Researcher: The target is the toxin CcdB from Sphingomonadales: MARFDYYAMPDGSGFWVDCQTELMEHYATRFVAPLVPSEDAPKPSATPLNPRFEIAGRDYELLTQFAGTIPVSELGRPVGTLESQRYAIINALDFLISGV

The starting antibody Fv, numbered sequentially along each chain, is: VH: QVQLVQSGAEVKKPGASVKVSCKASGYSFTGYAMHWVRQAPGQGLEWMGEIFPAMGLTNYNEKFNTRVTMTRDTSTSTVYMELSSLRSEDTAVYYCVLLTQGEDGELKSYWGQGTTVTVSS VL: DIQLTQSPSFLSASVGDRVTITCSASTSISKLEWYQQKPGKAPKLLIYTVSNLQSGVPSRFSGSGSGTEFTLTISSLQPEDFATYYCHQHTFFGATFGQGTKLEIK

Here is the predicted structure of the unmutated complex.
Amino acid sequence: MARFDYYAMPDGSGFWVDCQTELMEHYATRFVAPLVPSEDAPKPSATPLNPRFEIAGRDYELLTQFAGTIPVSELGRPVGTLESQRYAIINALDFLISGV
Amino acid sequence: QVQLVQSGAEVKKPGASVKVSCKASGYSFTGYAMHWVRQAPGQGLEWMGEIFPAMGLTNYNEKFNTRVTMTRDTSTSTVYMELSSLRSEDTAVYYCVLLTQGEDGELKSYWGQGTTVTVSS
Amino acid sequence: DIQLTQSPSFLSASVGDRVTITCSASTSISKLEWYQQKPGKAPKLLIYTVSNLQSGVPSRFSGSGSGTEFTLTISSLQPEDFATYYCHQHTFFGATFGQGTKLEIK
Repeated sequence: MARFDYYAMPDGSGFWVDCQTELMEHYATRFVAPLVPSEDAPKPSATPLNPRFEIAGRDYELLTQFAGTIPVSELGRPVGTLESQRYAIINALDFLISGV
Repeated sequence: QVQLVQSGAEVKKPGASVKVSCKASGYSFTGYAMHWVRQAPGQGLEWMGEIFPAMGLTNYNEKFNTRVTMTRDTSTSTVYMELSSLRSEDTAVYYCVLLTQGEDGELKSYWGQGTTVTVSS
Repeated sequence: DIQLTQSPSFLSASVGDRVTITCSASTSISKLEWYQQKPGKAPKLLIYTVSNLQSGVPSRFSGSGSGTEFTLTISSLQPEDFATYYCHQHTFFGATFGQGTKLEIK
């Protein structure tokens, strides 16, 4: 598992994006944020809080404000990675934690 | 094997509260949201809400938002649904429901046996 | 706040008939499930993600649709198919059932 890998939610409603630094990979939990189809996301979205990503031709929205922790044992195999988009994710987390 | 075992039938007076339990086994409890669905006699299925046990995050149907509370106990793999200020129209069978999607993409639903709650004046 | 509206609410049909039930969503949705419920029993999932049959469901059941309009079709009605049918959707934020369609023997 690596930072910015994403994992299918068990009920098929979206993905969990791993937002936790690899420096803390020995922890039993990962800090994750939900990534949902943009059509399912609350309106209005707030940038930079809720960045959008295209995965396999569909638009998804990161719900940074719903981030939390999940045991590593609950994450399956990663479906893919958003590592190339890390700046948008880090900015969203910074915005959530720091405000403006 | 996934099993969802609910607490027994309840009879309540209007204005009281009821707390229904759902003990889960056969899967990784904290990884899956647990849903609550009710069905009044002769009526359709009504989604009440869900809880994500790992985070304790809840989503409630707006109809019940002021009266429903969902909690979990991860040490016993049990979720709870509490409905307050009961009315006669809350008489129903209450189900806990688990949705899982496997690697093959197949969605499965698992339903508890149901808990009958009767609200009588 | 997604609403699902089924049509018809009641349907009377004979064994061997082709039956179609529709589900209309208040907004565009990407996934829809169909459940079958017999009296005194918990609902049984038939179809997931619009058109995929649950394991063990007979091939006479099929689902189709996209956007806001979805259908469940039973190609040749059997005696065990007389039940109430519900459409259902779920997202990260919750779930919704349609009002149900009661399928009765003519």

Modeller: All structures and binding outcomes here are computed predictions, and none has been checked by experiment.

Researcher: The first trial is light-chain F92M. What happens?

Modeller: Light-chain F92, in CDR-L3, sits against a hydrophobic patch formed by target M9, W16, P34, V36, L63 and F66. The replacement is predicted to be damaging, so the starting sequence remains the working design. The variant has no reliable pose. Methionine is hydrophobic too, but its flexible chain probably covers the patch less well than a broad, rigid ring.

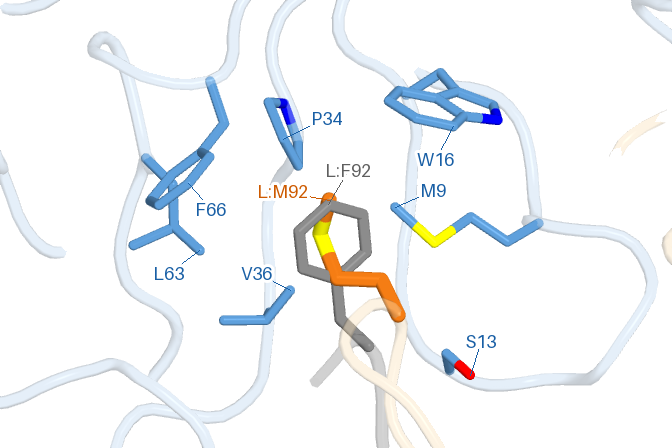
Light-chain F92M is shown with the old side chain in gray, the new one in orange and target residues, including M9, W16 and F66, in blue. Throughout, dashed lines are the polar contacts of just the one model drawn; a bond that most other predictions lack is treated as absent in the text.

Researcher: What about light-chain F92L, against the same patch?

Modeller: Predicted affinity decreases, and phenylalanine stays. The leucine variant cannot be placed with confidence either. Its branched side chain lacks the ring's reach and flat face, which suggests that shape matters here as well as hydrophobicity.

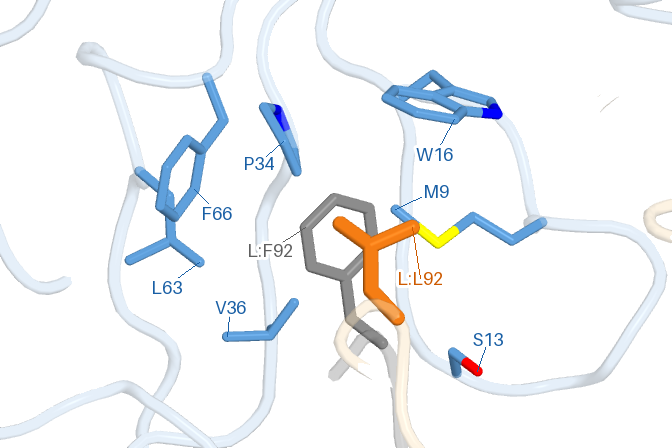
Light-chain F92L is shown with target M9, W16, P34, V36, L63 and F66.

Researcher: How does light-chain T91Q fare?

Modeller: Light-chain T91 rests against target D40. The variant is predicted to bind more weakly and is set aside. Its pose is too uncertain to assign contacts, though a longer, more mobile glutamine may fit poorly where the compact threonine sits.

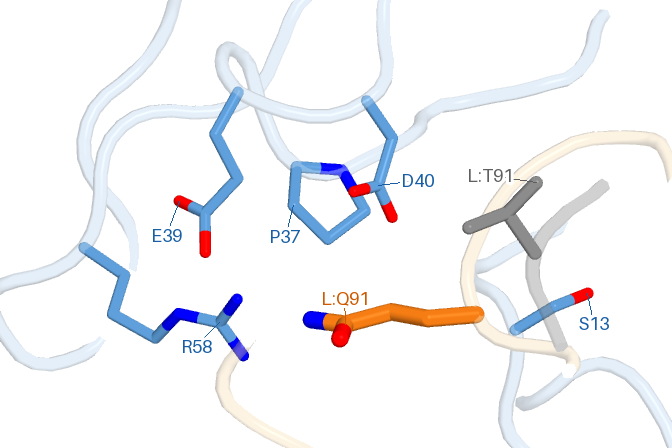
Light-chain T91Q is laid onto the earlier design's pose, with target S13, P37, E39, D40 and R58.

Researcher: What does heavy-chain M55L do?

Modeller: This CDR-H2 methionine lies against target W16 and G68. Leucine is predicted to be tolerated, with no advantage, so it is not adopted. It touches the same residues, apparently serving as a similar nonpolar surface. Elsewhere, heavy-chain T30 gains a backbone hydrogen bond to target E74, and heavy-chain E50 is no longer close to the like-charged target D11, without any net benefit.

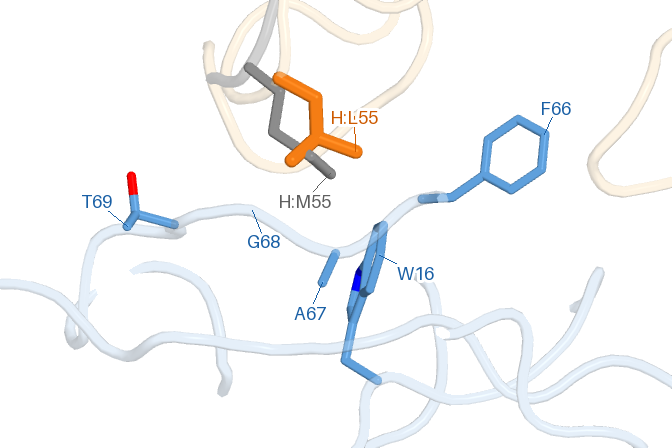
Heavy-chain M55L is shown with target W16, F66, A67, G68 and T69.

Researcher: And light-chain F93R?

Modeller: Light-chain F93 covers target P42, L63 and F66. Arginine here is predicted to be damaging and is not kept. No dependable pose emerges, but a plausible cost is exchanging an aromatic ring for a charged group that is hard to bury against nonpolar side chains.

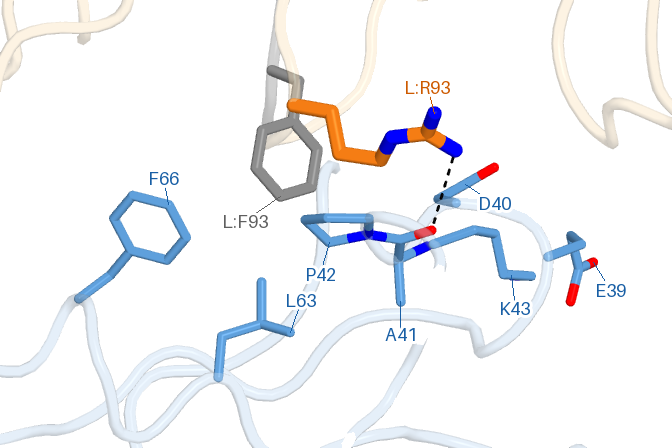
Light-chain F93R is shown with target residues including D40, P42, L63 and F66.

Researcher: What comes of heavy-chain G31R+A54H?

Modeller: Heavy-chain G31 hydrogen-bonds through its backbone to target E74, while heavy-chain A54 only grazes target T69, I70 and P71. With the pair, predicted affinity decreases, so neither is carried forward. The new contacts are uncertain. Both replacements add bulk and could crowd the interface, but this trial cannot assign the loss to either one.

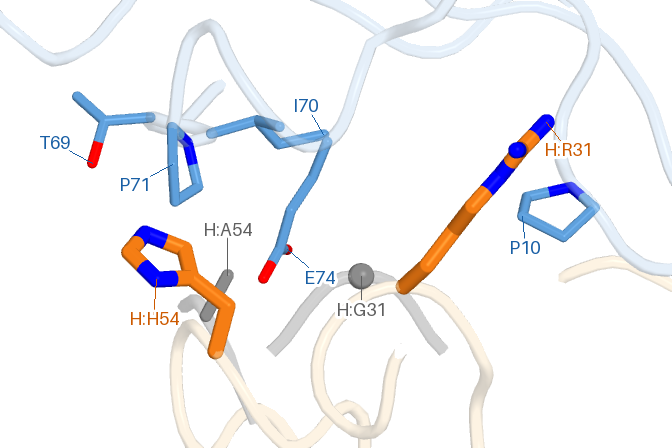
Heavy-chain G31R+A54H is shown with target P10, T69, I70, P71 and E74.

Researcher: How about light-chain I29R+S30R?

Modeller: In CDR-L1, I29 has no consistent contact with the target, and S30 hydrogen-bonds to target R58. This variant is predicted to bind more tightly and becomes the working design.

Light-chain R29 forms a salt bridge with target D40, and light-chain R30 forms one with target E39. R30 also lies against target R58, bringing like charges together, while heavy-chain E50 is no longer close to target D11. Pairing with the neighbouring acidic residues probably outweighs the repulsion from R58, although the share of each arginine is unknown.

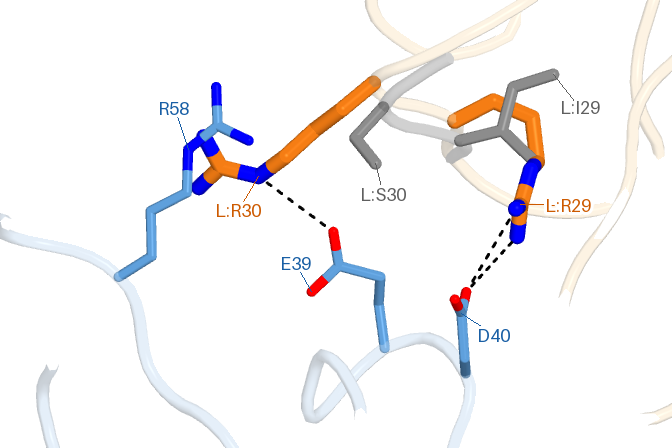
Light-chain I29R+S30R is shown with target E39, D40 and R58.

Researcher: What is the effect of heavy-chain L99K?

Modeller: Heavy-chain L99, in CDR-H3, just brushes target D11. Predicted affinity decreases sharply, and leucine is retained. A lysine near an aspartate might seem a natural match, but the variant gives no trustworthy pose to support a salt bridge. The leucine may help hold the base of the loop, where burying a charge would be costly.

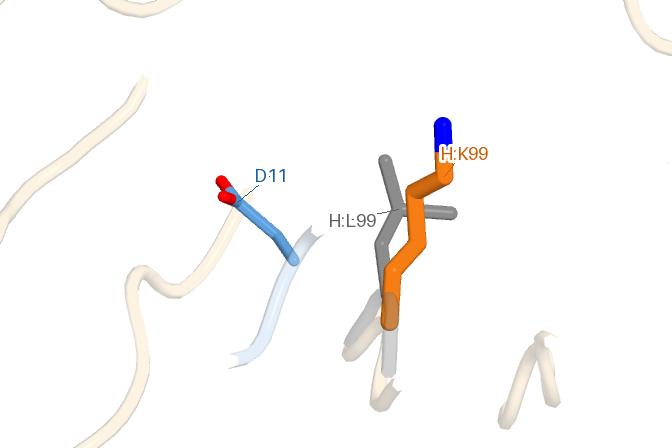
Heavy-chain L99K is shown with target D11.

Researcher: And heavy-chain E103D, further along that loop?

Modeller: Heavy-chain E103 makes no lasting contact with the target. Predicted affinity is essentially unchanged, and the working design keeps glutamate. Aspartate does not engage the target either, so shortening the side chain while keeping its charge probably alters little at the interface. Heavy-chain M55 loses a contact with target I70, at no evident cost.

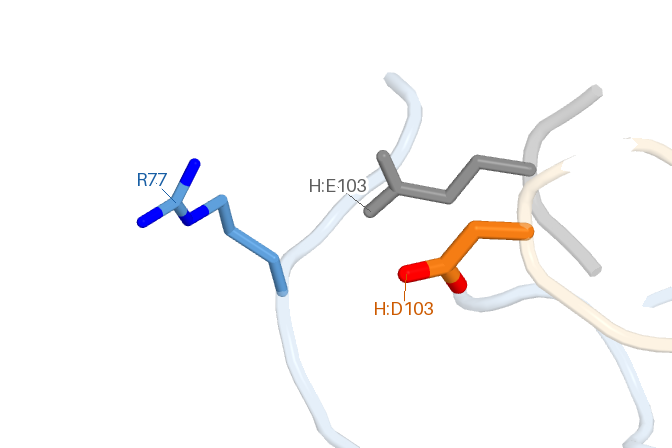
Heavy-chain E103D is shown with target R77.

Researcher: What follows from heavy-chain S28K?

Modeller: This CDR-H1 serine hydrogen-bonds to target E74. The replacement is predicted to be tolerated, but brings no gain and is left out. Lysine lies against E74 and hydrogen-bonds to the backbone of target S73, without forming a salt bridge. It looks like an even exchange of polar contacts.

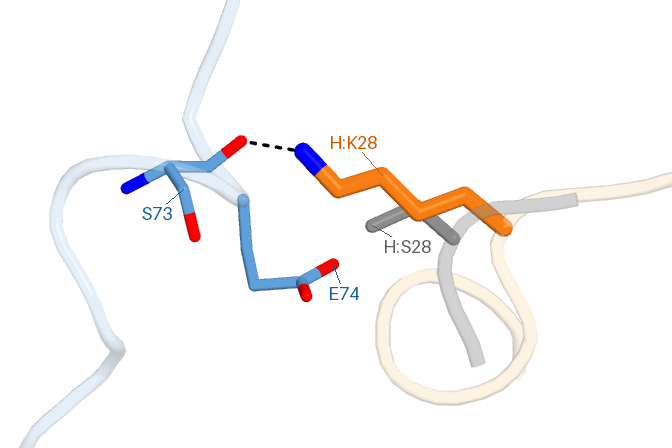
Heavy-chain S28K is shown with target S73 and E74.

Researcher: How does heavy-chain S28N + light-chain F93G turn out?

Modeller: The serine bonds to target E74, and the phenylalanine contacts target P42, L63 and F66. The combination is predicted to bind more weakly and is dropped. Its placement on the target is unresolved. Glycine removes the ring and may loosen CDR-L3, which would fit the light-chain F93R result, but the asparagine could also contribute.

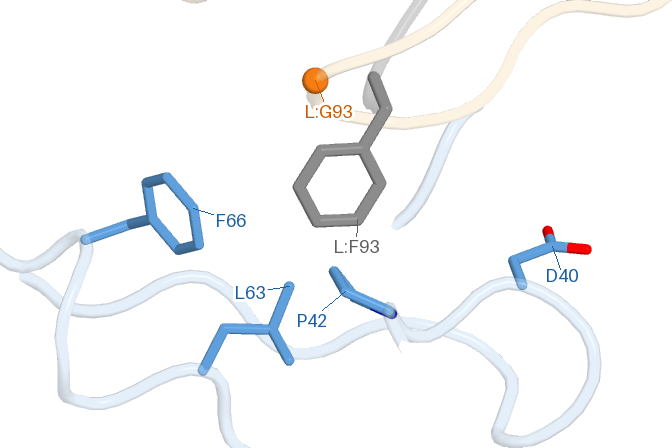
Light-chain F93G is shown with target D40, P42, L63 and F66.

Researcher: What about heavy-chain L107T?

Modeller: Heavy-chain L107 makes only glancing contact with target D11. Predicted affinity holds about level, so the working design stays as it is. Threonine has no persistent target contact, suggesting that the leucine's light touch adds little.

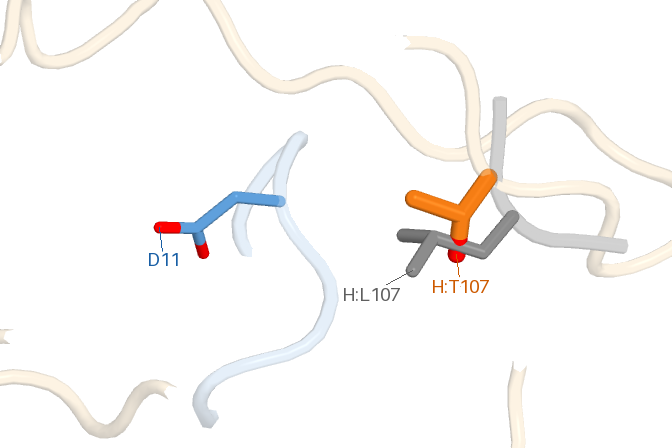
Heavy-chain L107T is shown with target D11.

Researcher: What happens with heavy-chain M55A?

Modeller: In the working design, this methionine touches target W16 and I70. Alanine is predicted to be tolerated, though it is not taken forward. It no longer makes steady contact with the target. Heavy-chain L57 also loses its contact with target F66, light-chain R30 loses its salt bridge to target E39, and heavy-chain E50 is again near target D11. These changes do not explain the neutral outcome, but together with M55L it suggests that methionine is dispensable here.

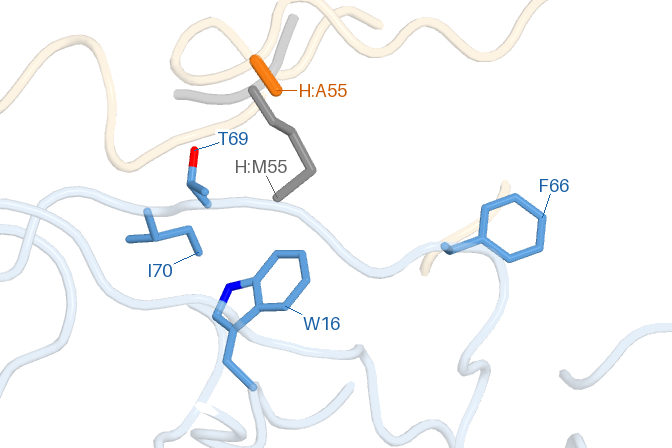
Heavy-chain M55A is shown with target W16, F66, T69 and I70.

Researcher: How does light-chain F92I compare?

Modeller: The ring currently contacts target M9, W16, P34, V36 and F66. Isoleucine is predicted to be damaging, so F92 remains. The new side chain still reaches M9, P34 and V36, but misses the aromatic W16 and F66. Heavy-chain S28 also loses its hydrogen bond to target E74, and heavy-chain M55 loses contact with target W16 and I70. Taken with the methionine and leucine variants, this suggests that the ring spans the patch in a way these aliphatic side chains cannot.

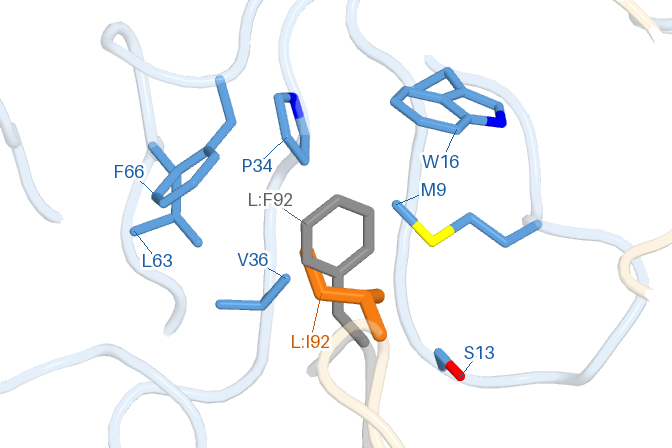
Light-chain F92I is shown with target residues including M9, W16, P34, V36 and F66.

Researcher: What does heavy-chain Y32N do?

Modeller: Heavy-chain Y32, in CDR-H1, leans on target P10. Predicted affinity increases greatly, and the replacement joins the working design. Asparagine touches the same proline, so the contacts do not account for the gain. Perhaps a smaller side chain lets the loop settle more comfortably against the target.

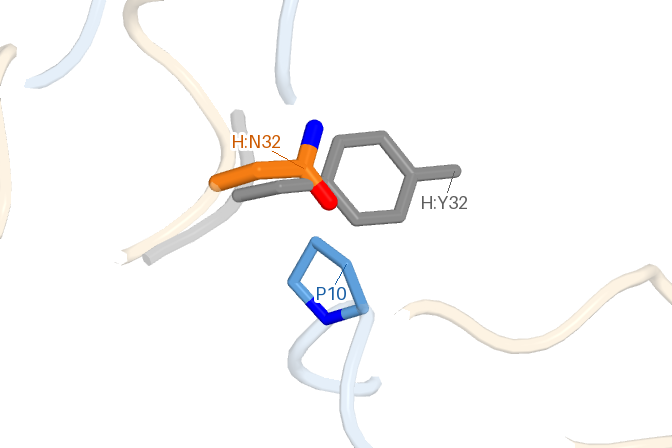
Heavy-chain Y32N is shown with target P10.

Researcher: And its neighbour, heavy-chain A33F?

Modeller: Heavy-chain A33 has no regular contact with the target. Phenylalanine is predicted to be strongly advantageous and is carried forward. The new ring only skims target D11, but heavy-chain F52 now rests against target W16 and I70. Meanwhile, heavy-chain M55 gives up its contact with I70, and heavy-chain Q101 its contact with D11. The benefit may be indirect, with the ring filling space between the antibody's loops and steering F52 onto the hydrophobic surface.

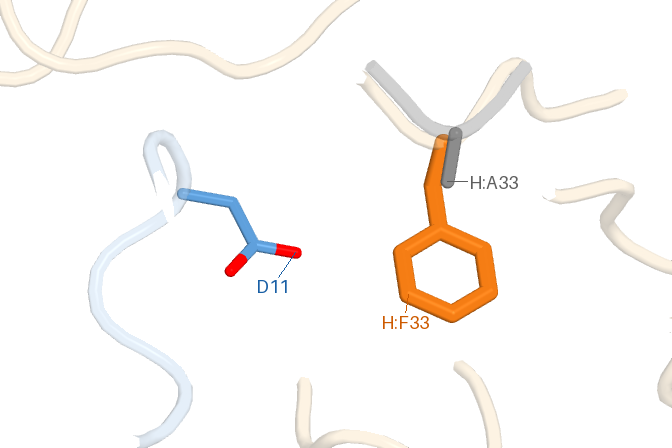
Heavy-chain A33F is shown with target D11.

Researcher: Which design is best overall?

Modeller: It combines light-chain I29R+S30R with heavy-chain Y32N+A33F. Its interface is modelled with confidence, and it is predicted to bind far more tightly than the starting design. Its sequence is: VH: QVQLVQSGAEVKKPGASVKVSCKASGYSFTGNFMHWVRQAPGQGLEWMGEIFPAMGLTNYNEKFNTRVTMTRDTSTSTVYMELSSLRSEDTAVYYCVLLTQGEDGELKSYWGQGTTVTVSS VL: DIQLTQSPSFLSASVGDRVTITCSASTSRRKLEWYQQKPGKAPKLLIYTVSNLQSGVPSRFSGSGSGTEFTLTISSLQPEDFATYYCHQHTFFGATFGQGTKLEIK

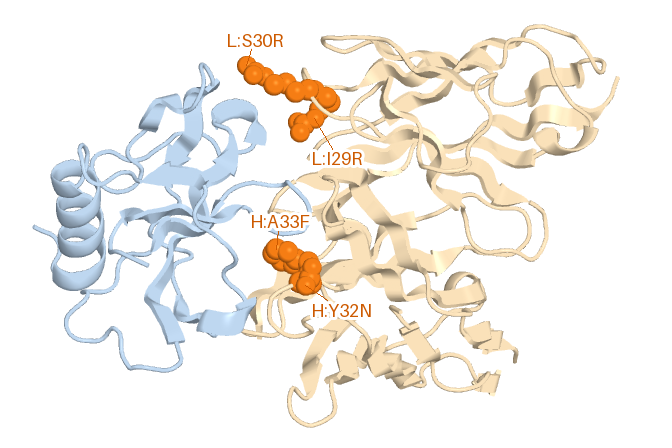
The whole final complex is shown with the target in pale blue, the binder in pale orange and the side chains that differ from the start as orange spheres.

Researcher: What does this target want from a binder?

Modeller: The predictions favor aromatic side chains on its hydrophobic surface. Light-chain F92 covers target M9, W16, P34, V36 and F66, light-chain F93 covers P42, L63 and F66, and heavy-chain F52 meets W16 and I70. They also favor the arginine pair at light-chain 29 and 30, facing target D40 and E39, and a compact threonine at light-chain 91. In the heavy chain, they prefer the smaller asparagine at 32 and, with that in place, a bulky phenylalanine at 33.

Hydrogen bonds complete the modelled interface: heavy-chain T30 and G31 reach target E74, while heavy-chain Q101, light-chain H90 and light-chain K31 hold the target backbone at P10, D11 and G12, respectively. Their individual importance is untested. Heavy-chain 28, 55, 103 and 107 accept the single replacements tried, with no predicted gain.

The predictions argue against trading light-chain F92 for an aliphatic side chain, putting arginine at light-chain 93 or glutamine at light-chain 91, and enlarging heavy-chain 31 and 54 together. Most strongly, they disfavor lysine at heavy-chain 99, even with an acidic target residue nearby.